The binder covers a stretch of helices and adjoining loops, where hydrophobic side chains lie among polar and charged ones. This surface belongs to a DUF2891 domain-containing protein from Bdelloidea, and the binder is a nanobody (VHH). All structures and binding effects here are computed, not measured.

Target sequence: MYRRFASLALSCVHREYPNKIAHVLVSDSDAQPPRQLTPAFYGCFDWHSAVHGHWLLARLARIDTTLAAECREALGKSFTKEKLLDEVKYISSDQRQTFERPYGLAWFLQLATELDEWAQEEKEITAEKRI

Starting nanobody: QVQLQESGGGLVQAGGSLRLSCTTSGLTDSLLANSWFRQAPGEEREFVGAIFVVNGGTDYADSVKGRFTISRDNAKNTFYLQMNSLKTEDTAVYYCAALVLLGESFNVLRIYWGQGTQVTVSS

Predicted starting complex, target first:
């Protein structure tokens, strides 16, 4: 069951189209492909679903360690410093005050919490094995 | 070491105001956002609001919009939660948080938490 849910998320998190972006266009630079606008979260049809799909991958990898390598690889493609800095610039601009708010931002912060907890669990497992 | 320390919690009458402070130390140059969360007894932790470092943009949970304001003072490494028109439903432990961008790959995003400060709103 967990592998089926992971497969659904893996199938979409990096699939750019079809896609729905609802934002105010202030200039030509706002008329870009999803991957250019939100380079970390461009799949799964819309931004909210992409963020939730990444959260699901992180959660399932913690529950079923046989999924961890596949999920880590997918998360690593999305979570680079450059992509996340560009993402934060996009979602925090004045013209995006209604973009995916507040529901989507709460999920982004919950994703960050899940990743932090996963990293702490891996450190604890490593420490327990060193006796 | 990254440390966050909340202050300013306490007891306040419904309709009153309170300002929480969060002082940060040990942060590197990859701070993305400061945020406030809260947790009432027997409930899950709830997002309250955030301020993004890159442009000062803010966002709030619907339950607090128009009543709460987040601000940041870079010179003091401090950010604030101004809470106005408080309701008994706002009673909770309030946690500040820092969202930080670290290294590469899986652990690129990190969140650091303060220890919490109690806010009690009496009727």
């Amino acid at each position: 069951m967990y592998r089926r849910f992971a497969s659904l998320a893996l199938s979409c998190v990096h699939r750019e189209y079809p896609n729905k972006i609802a934002h105010v266009l202030v200039s030509d630079s706002d008329a870009q492909p999803p991957r250019q606008l939100t380079p970390a979260f461009y799949g799964c049809f819309d931004w909210h679903s992409a963020v939730h799909g990444h959260w699901l991958l992180a959660r399932l990898a913690r529950i079923d360690t046989t999924l961890a390598a596949e999920c880590r690889e997918a998360l690593g493609k999305s979570f680079t410093k450059e992509k996340l800095l560009d993402e934060v610039k996009y979602i925090s601009s004045d013209q995006r005050q209604t973009f995916e708010r507040p529901y989507g931002l709460a999920w982004f912060l919950q994703l960050a919490t899940e990743l932090d907890e996963w990293a702490q669990e891996e450190k604890e497992i490593t420490a327990e094995k060193r006796i | 070491q990254v440390q966050l320390q909340e202050s300013g919690g306490g007891l306040v009458q419904a309709g009153g105001s309170l300002r929480l402070s969060c002082t940060t130390s040990g942060l590197t140059d990859s701070l993305l956002a400061n945020s406030w969360f809260r947790q009432a007894p027997g409930e899950e932790r709830e997002f309250v609001g955030a301020i993004f470092v890159v442009n000062g943009g803010t966002d709030y949970a619907d339950s607090v919009k128009g009543r709460f304001t987040i601000s940041r003072d870079n010179a003091k490494n401090t950010f604030y939660l101004q809470m106005n028109s408080l309701k008994t439903e706002d009673t909770a432990v309030y946690y500040c948080a820092a969202l930080v961008l670290l290294g590469e790959s899986f652990n690129v995003l990190r969140i650091y938490w303060g220890q919490g400060t109690q806010v009690t709103v009496s009727s």

Numbering runs sequentially along each chain, not by an antibody scheme. Mutations are always in the nanobody. Each variant is built on and compared with the reference, the best design so far.

## Variant 1

Q: Does Ser105Arg in CDR3 leave predicted binding intact?

A: Yes, essentially untouched. Neither the starting design nor this variant is placed reliably on the target, so there are no contacts to compare. The start remains the reference.

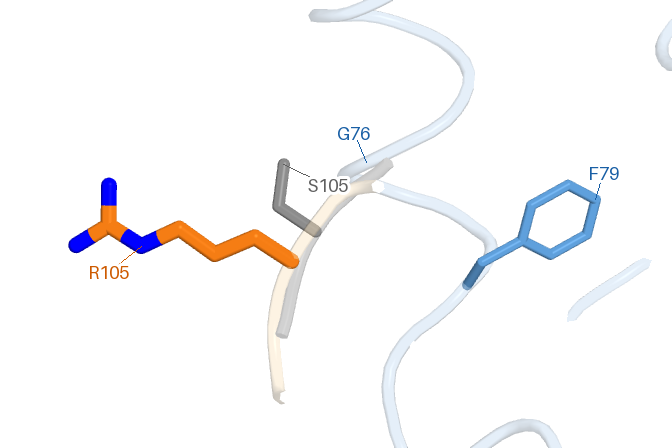
Ser105Arg with target Gly76 and Phe79, with the old side chain gray, the new one orange and target residues blue. In every panel, a dashed line is a polar contact in that particular model; the text goes by what most predictions agree on, which may be fewer bonds.

## Variant 2

Q: Do Phe52Tyr in CDR2, and Leu101Tyr and Phe106Ala in CDR3, leave predicted affinity intact?

A: No, it drops. The pose is uncertain before and after, so contacts cannot explain the loss. All three are discarded.

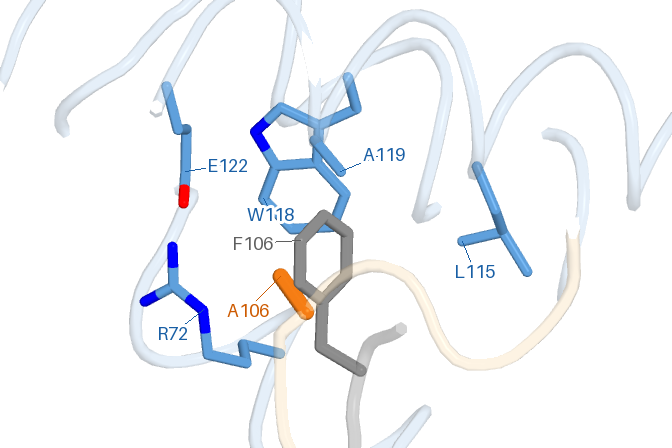
Phe106Ala with target Arg72, Leu115 and Trp118.

## Variant 3

Q: True or false: with Leu99Val and Leu109Phe in CDR3, the nanobody is predicted to bind less well.

A: False; it is predicted to bind better, and a credible pose emerges. Phe109 nestles among target Leu84, Phe108, Ala112 and Leu115, while Val99 grazes target Leu109. Burying a ring in this hydrophobic patch plausibly helps, though neither mutation is tested alone. Both enter the reference.

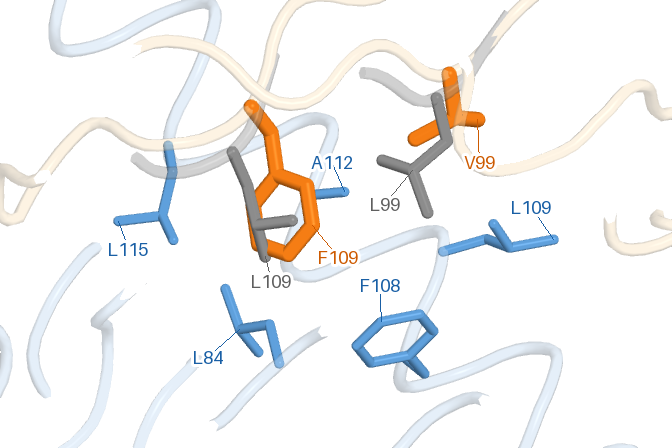
Leu109Phe and Leu99Val with target Leu84, Phe108, Leu109, Ala112 and Leu115.

## Variant 4

Q: In the model, is the CDR3 trio Phe106Gly, Asn107Tyr and Ile111Glu affinity-enhancing, affinity-reducing or affinity-neutral?

A: Strongly affinity-reducing in the model, and the pose becomes unreliable. In the reference, Phe106 lies against target Arg72, Leu75 and Trp118, Asn107 against target Ala119, and Ile111 against target Ala112 and Thr113. Removing a ring and putting a charge on a helix face could both hurt. None is kept.

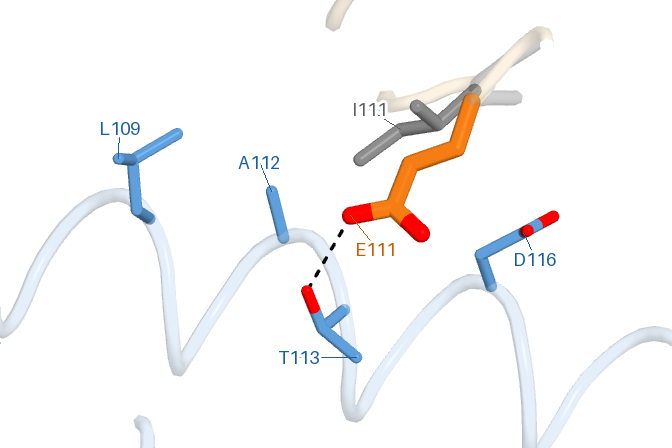
Ile111Glu with target Ala112, Thr113 and Asp116.

## Variant 5

Q: Is the target expected to be bound less tightly after Asn107Arg and Phe109Ile in CDR3?

A: Yes, less tightly by prediction. Asn107's contact with target Ala119 and Phe109's seat in the hydrophobic patch give way to an uncertain pose. Which mutation is responsible is unresolved, and the reference stands.

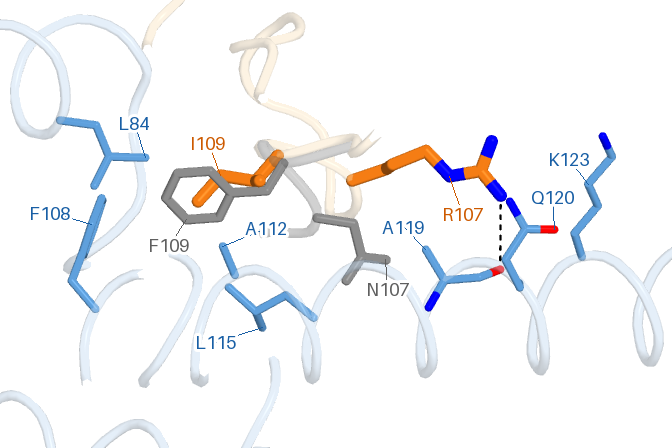
Phe109Ile and Asn107Arg with target Phe108, Leu115, Ala119 and Lys123.

## Variant 6

Q: Do Gly57Arg in CDR2, and Leu101Ile and Ile111Thr in CDR3, leave modelled binding intact?

A: Yes, it hardly moves. Gly57 only brushes target Ser92, whereas Arg57 hydrogen-bonds to the target backbone at Ile91, Arg96, Gln97 and Phe99, but approaches the like-charged target Arg101. Ile101 keeps target Lys81 and Leu85 but loses Leu84. Thr111 trades packing against target Ala112 and Thr113 for a backbone hydrogen bond to target Asp116. Gains and losses may cancel, and the reference stays.

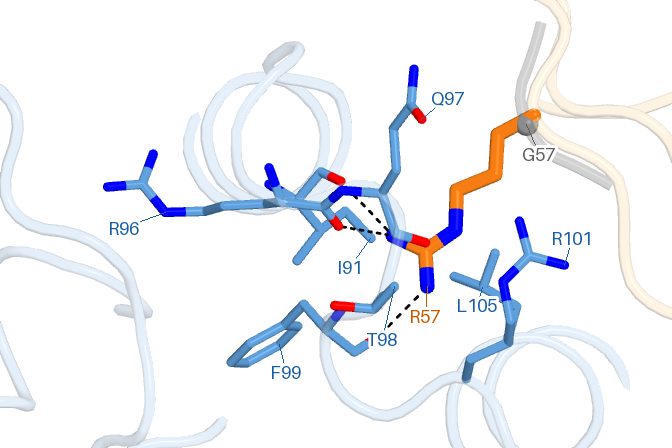
Gly57Arg with target Ile91, Arg96, Gln97 and Arg101, the old binder overlaid on the new pose.

## Variant 7

Q: Do Val54Pro and Thr58Ala in CDR2, with Gly103Ile in CDR3, preserve computed affinity?

A: Computed affinity actually increases. Position 54 shifts from target Lys89 to Ser92. Positions 58 and 103 previously had no stable partners; now Ala58 makes a backbone hydrogen bond to target Arg101, and Ile103 leans on target Lys81. Nanobody Phe52 also swaps target Val88 and Ser92 for Ile91, suggesting that CDR2 reseats. All three are carried forward.

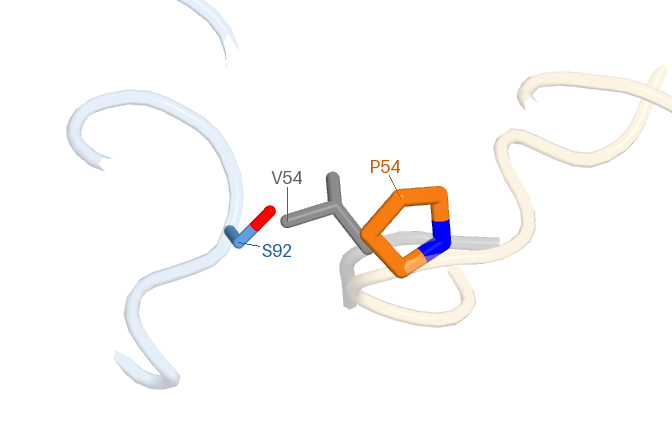
Val54Pro with target Ser92, the old binder overlaid on the new pose.

## Variant 8

Q: True or false: Asn55Tyr in CDR2 and Ile111Leu in CDR3 weaken predicted binding.

A: True, predicted binding is weaker. Asn55 hydrogen-bonds to the target backbone at Ile91 and Arg96, whereas Tyr55 simply rests against target Val88, Lys89 and Ser92. Leu111 retains the old contacts with target Ala112, Thr113 and Asp116, so losing the small amide's bonds is the likelier cause. Both are dropped.

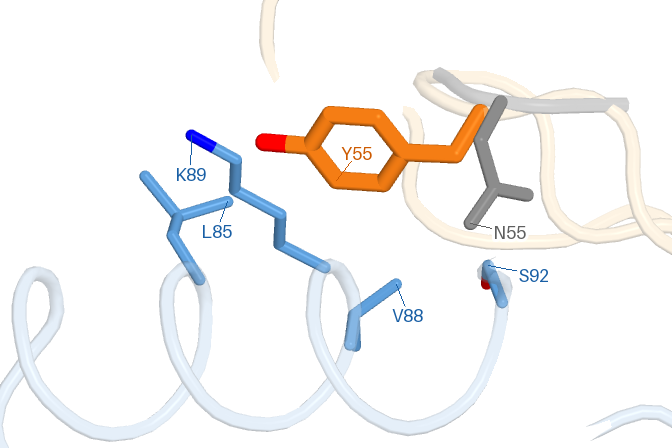
Asn55Tyr with target Val88, Lys89 and Ser92, the old binder overlaid on the new pose.

## Variant 9

Q: Do Phe52Gly in CDR2 and Asn107Tyr in CDR3 enhance, reduce or maintain modelled affinity?

A: They reduce modelled affinity. Phe52 covers target Ile91 and Leu105, while glycine scarcely reaches the latter. Tyr107 keeps target Ala119 and adds a hydrogen bond to target Glu122, which points to the missing ring as the probable cost. Neither is kept.

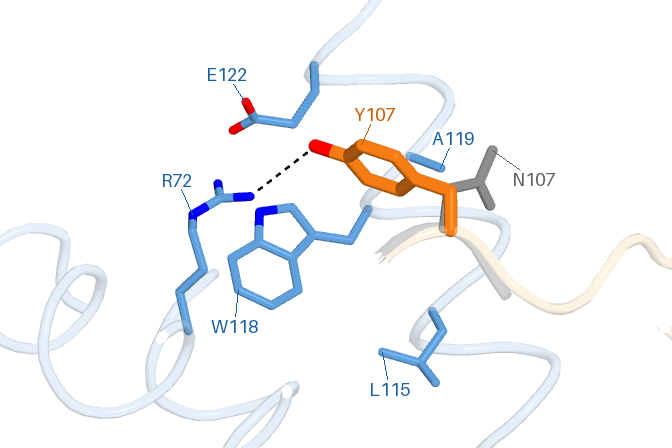
Asn107Tyr with target Ala119 and Glu122.

## Variant 10

Q: Will the target be held less tightly, by prediction, after Asn107Glu, Val108Gly and Phe109Ile in CDR3?

A: Yes, the predicted hold is far weaker, with no dependable pose. In the reference, Val108 touches target Phe79 and Leu84, flanked by Asn107 on the target's Ala119 and Phe109 in the hydrophobic patch. Glycine removes a nonpolar side chain and may loosen the loop, but its share is unknown. The reference is unchanged.

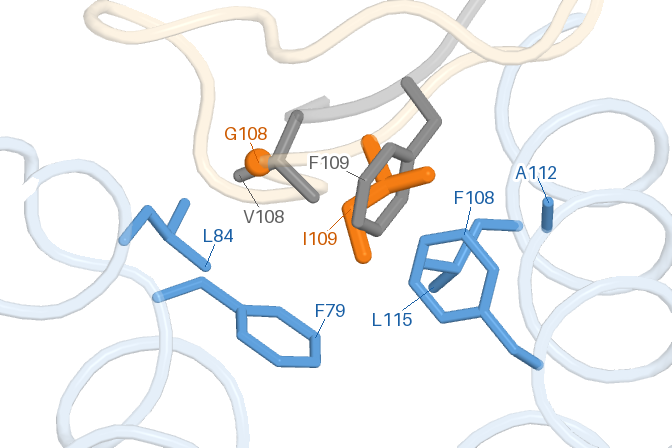
Phe109Ile and Val108Gly with target Phe79, Leu84 and Phe108.

## Variant 11

Q: Does Ala33Ile in CDR1 leave predicted binding intact?

A: Yes, and it improves the prediction. Alanine only skims target Leu109, while isoleucine presses against both target Phe108 and Leu109, probably filling a hydrophobic gap. Nanobody Asn55 and Asp59 also gain hydrogen bonds to the target backbone. This single mutation earns the credit and joins the reference.

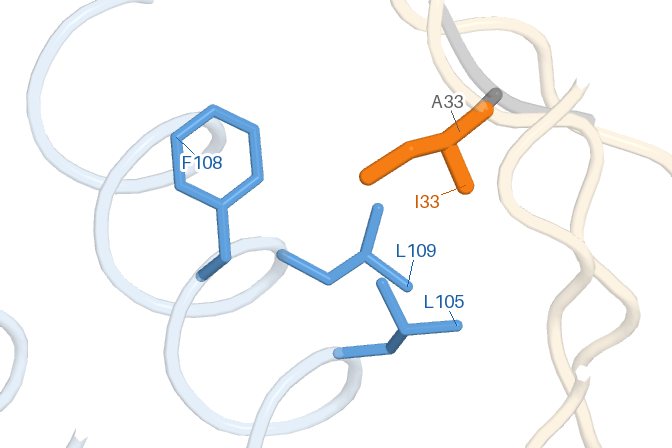
Ala33Ile with target Leu105, Phe108 and Leu109.

## Variant 12

Q: Is computed affinity maintained with Leu32Pro in CDR1, and Phe106Tyr and Asn107Gln in CDR3?

A: Computed affinity actually rises. Pro32 keeps leucine's contact with target Val88. Tyr106 meets target Arg72, where Phe106 no longer has a steady partner. Gln107 stays on target Ala119, and its longer amide hydrogen-bonds to target Lys123. Nanobody Asp29 also gains a salt bridge with target Lys81. The credit cannot be divided, and all three are adopted.

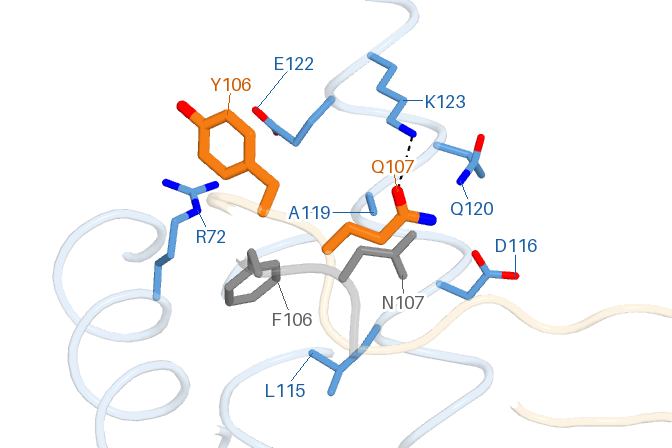
Asn107Gln and Phe106Tyr with target Arg72, Ala119 and Lys123.

## Variant 13

Q: True or false: with Phe52Ala in CDR2, the nanobody is expected to bind less well.

A: True, it is expected to bind less well. The ring spans target Val88, Ile91, Ser92 and Leu105; alanine reaches only Leu105. Nearby, nanobody Asn55 exchanges its bonds to the target backbone at Ile91 and Ser93 for one to target Asp94. The ring seems both to bury surface and to position CDR2, and it stays.

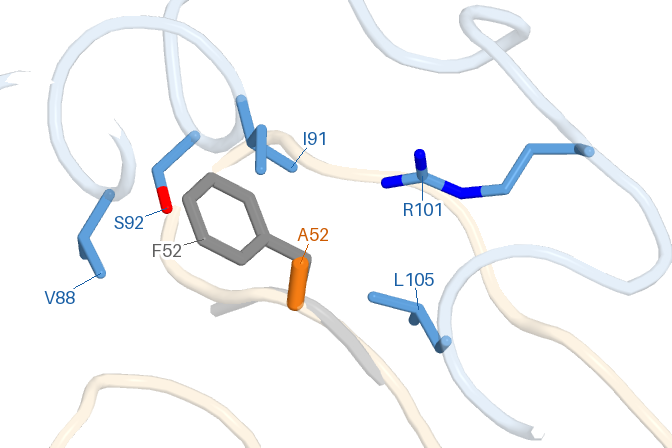
Phe52Ala with target Val88, Ile91, Ser92 and Leu105.

## Variant 14

Q: How does the model categorise Leu102Asn with Phe109Ile in CDR3: affinity-enhancing, affinity-reducing or affinity-neutral?

A: Affinity-neutral in the model. Position 102 has no lasting target contact either way. Ile109 meets all the ring's partners plus target Phe79, so the patch apparently accepts an aliphatic side chain too. Nanobody Gln107 and Ile111 lose hydrogen bonds, and the reference stays.

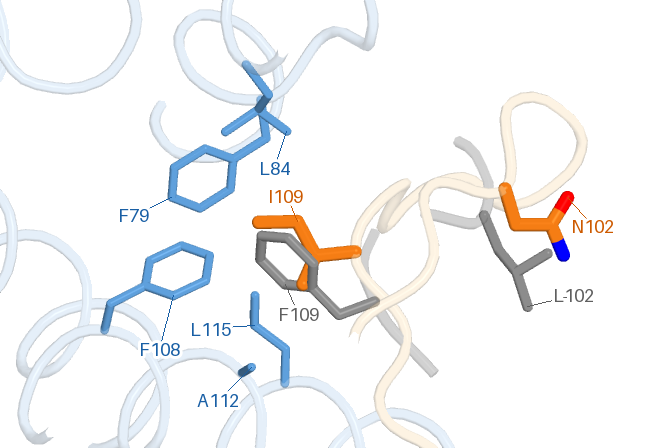
Phe109Ile and Leu102Asn with target Phe79, Leu84, Phe108 and Leu115.

## Variant 15

Q: Is the target predicted to be bound less tightly after Pro54Ser in CDR2, and Val108Glu and Phe109Ile in CDR3?

A: Yes, much less tightly by prediction, with no trustworthy pose. In the reference, Pro54 touches target Ser92 and Val108 touches target Phe79. Since Ile109 is tolerated in variant 14, suspicion falls on a carboxylate beside the hydrophobic patch, or on losing proline's rigidity. All three are discarded.

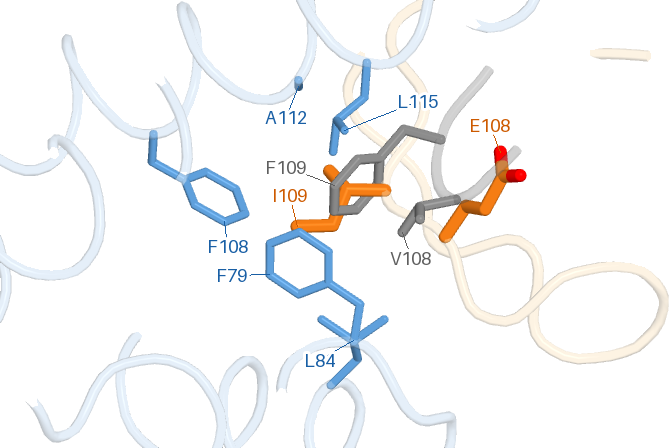
Phe109Ile and Val108Glu with target Phe79, Leu84 and Phe108.

## Variant 16

Q: Do Leu31Asp in CDR1, and Leu102Asn, Ser105Gly and Phe109Ile in CDR3, leave predicted binding intact?

A: Yes, and predicted binding improves. Ile109 again adds target Phe79, and Asn102 just brushes target Lys81. Position 31 gives up target Phe108, and position 105 its faint touch on target Arg72. Only Leu31Asp and Ser105Gly separate this from variant 14, so one or both make the difference, although their own contacts do not explain it. All four are kept.

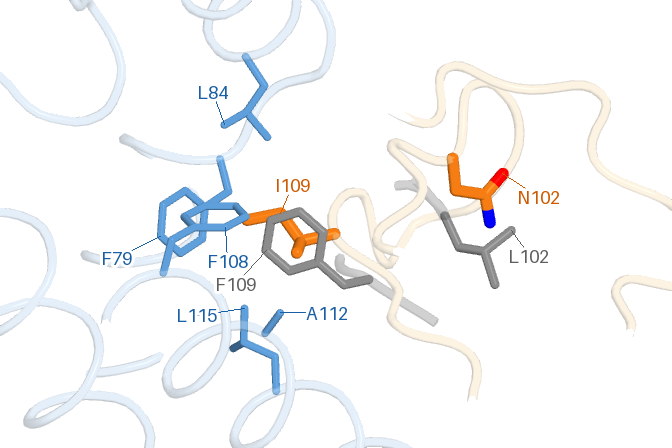
Phe109Ile and Leu102Asn with target Phe79, Leu84, Phe108 and Leu115.

## The resulting design

Variant 16 is the best overall, with a confidently modelled interface and far better predicted binding than the start.

Final nanobody: QVQLQESGGGLVQAGGSLRLSCTTSGLTDSDPINSWFRQAPGEEREFVGAIFVPNGGADYADSVKGRFTISRDNAKNTFYLQMNSLKTEDTAVYYCAAVVLNIEGYQVIRIYWGQGTQVTVSS

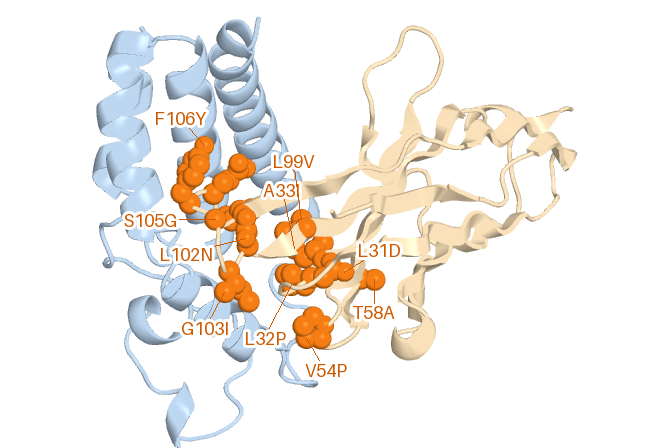
The final complex, with the target pale blue, the nanobody pale orange and side chains that differ from the start as orange spheres.

The predictions favor broad hydrophobic coverage of the target's helices. Nanobody position 109 suits isoleucine or phenylalanine in the patch around target Leu84, Phe108, Ala112 and Leu115, with Val108 beside it on target Phe79 and Ile111 on target Ala112. The clearest single-mutation evidence supports nanobody Ile33 against target Phe108 and Leu109, and Phe52 across target Val88, Ile91 and Leu105.

Around the target's loops, the models favor polar partners: nanobody Asn55 bonding to the backbone, Asp59 forming a salt bridge with target Arg101, and Asp62 hydrogen-bonding to target Tyr103.

The predictions argue against shrinking nanobody Phe52. More tentatively, because these come in combinations, they disfavor tyrosine at nanobody position 55, glycine or glutamate at 108, and glutamate at 111.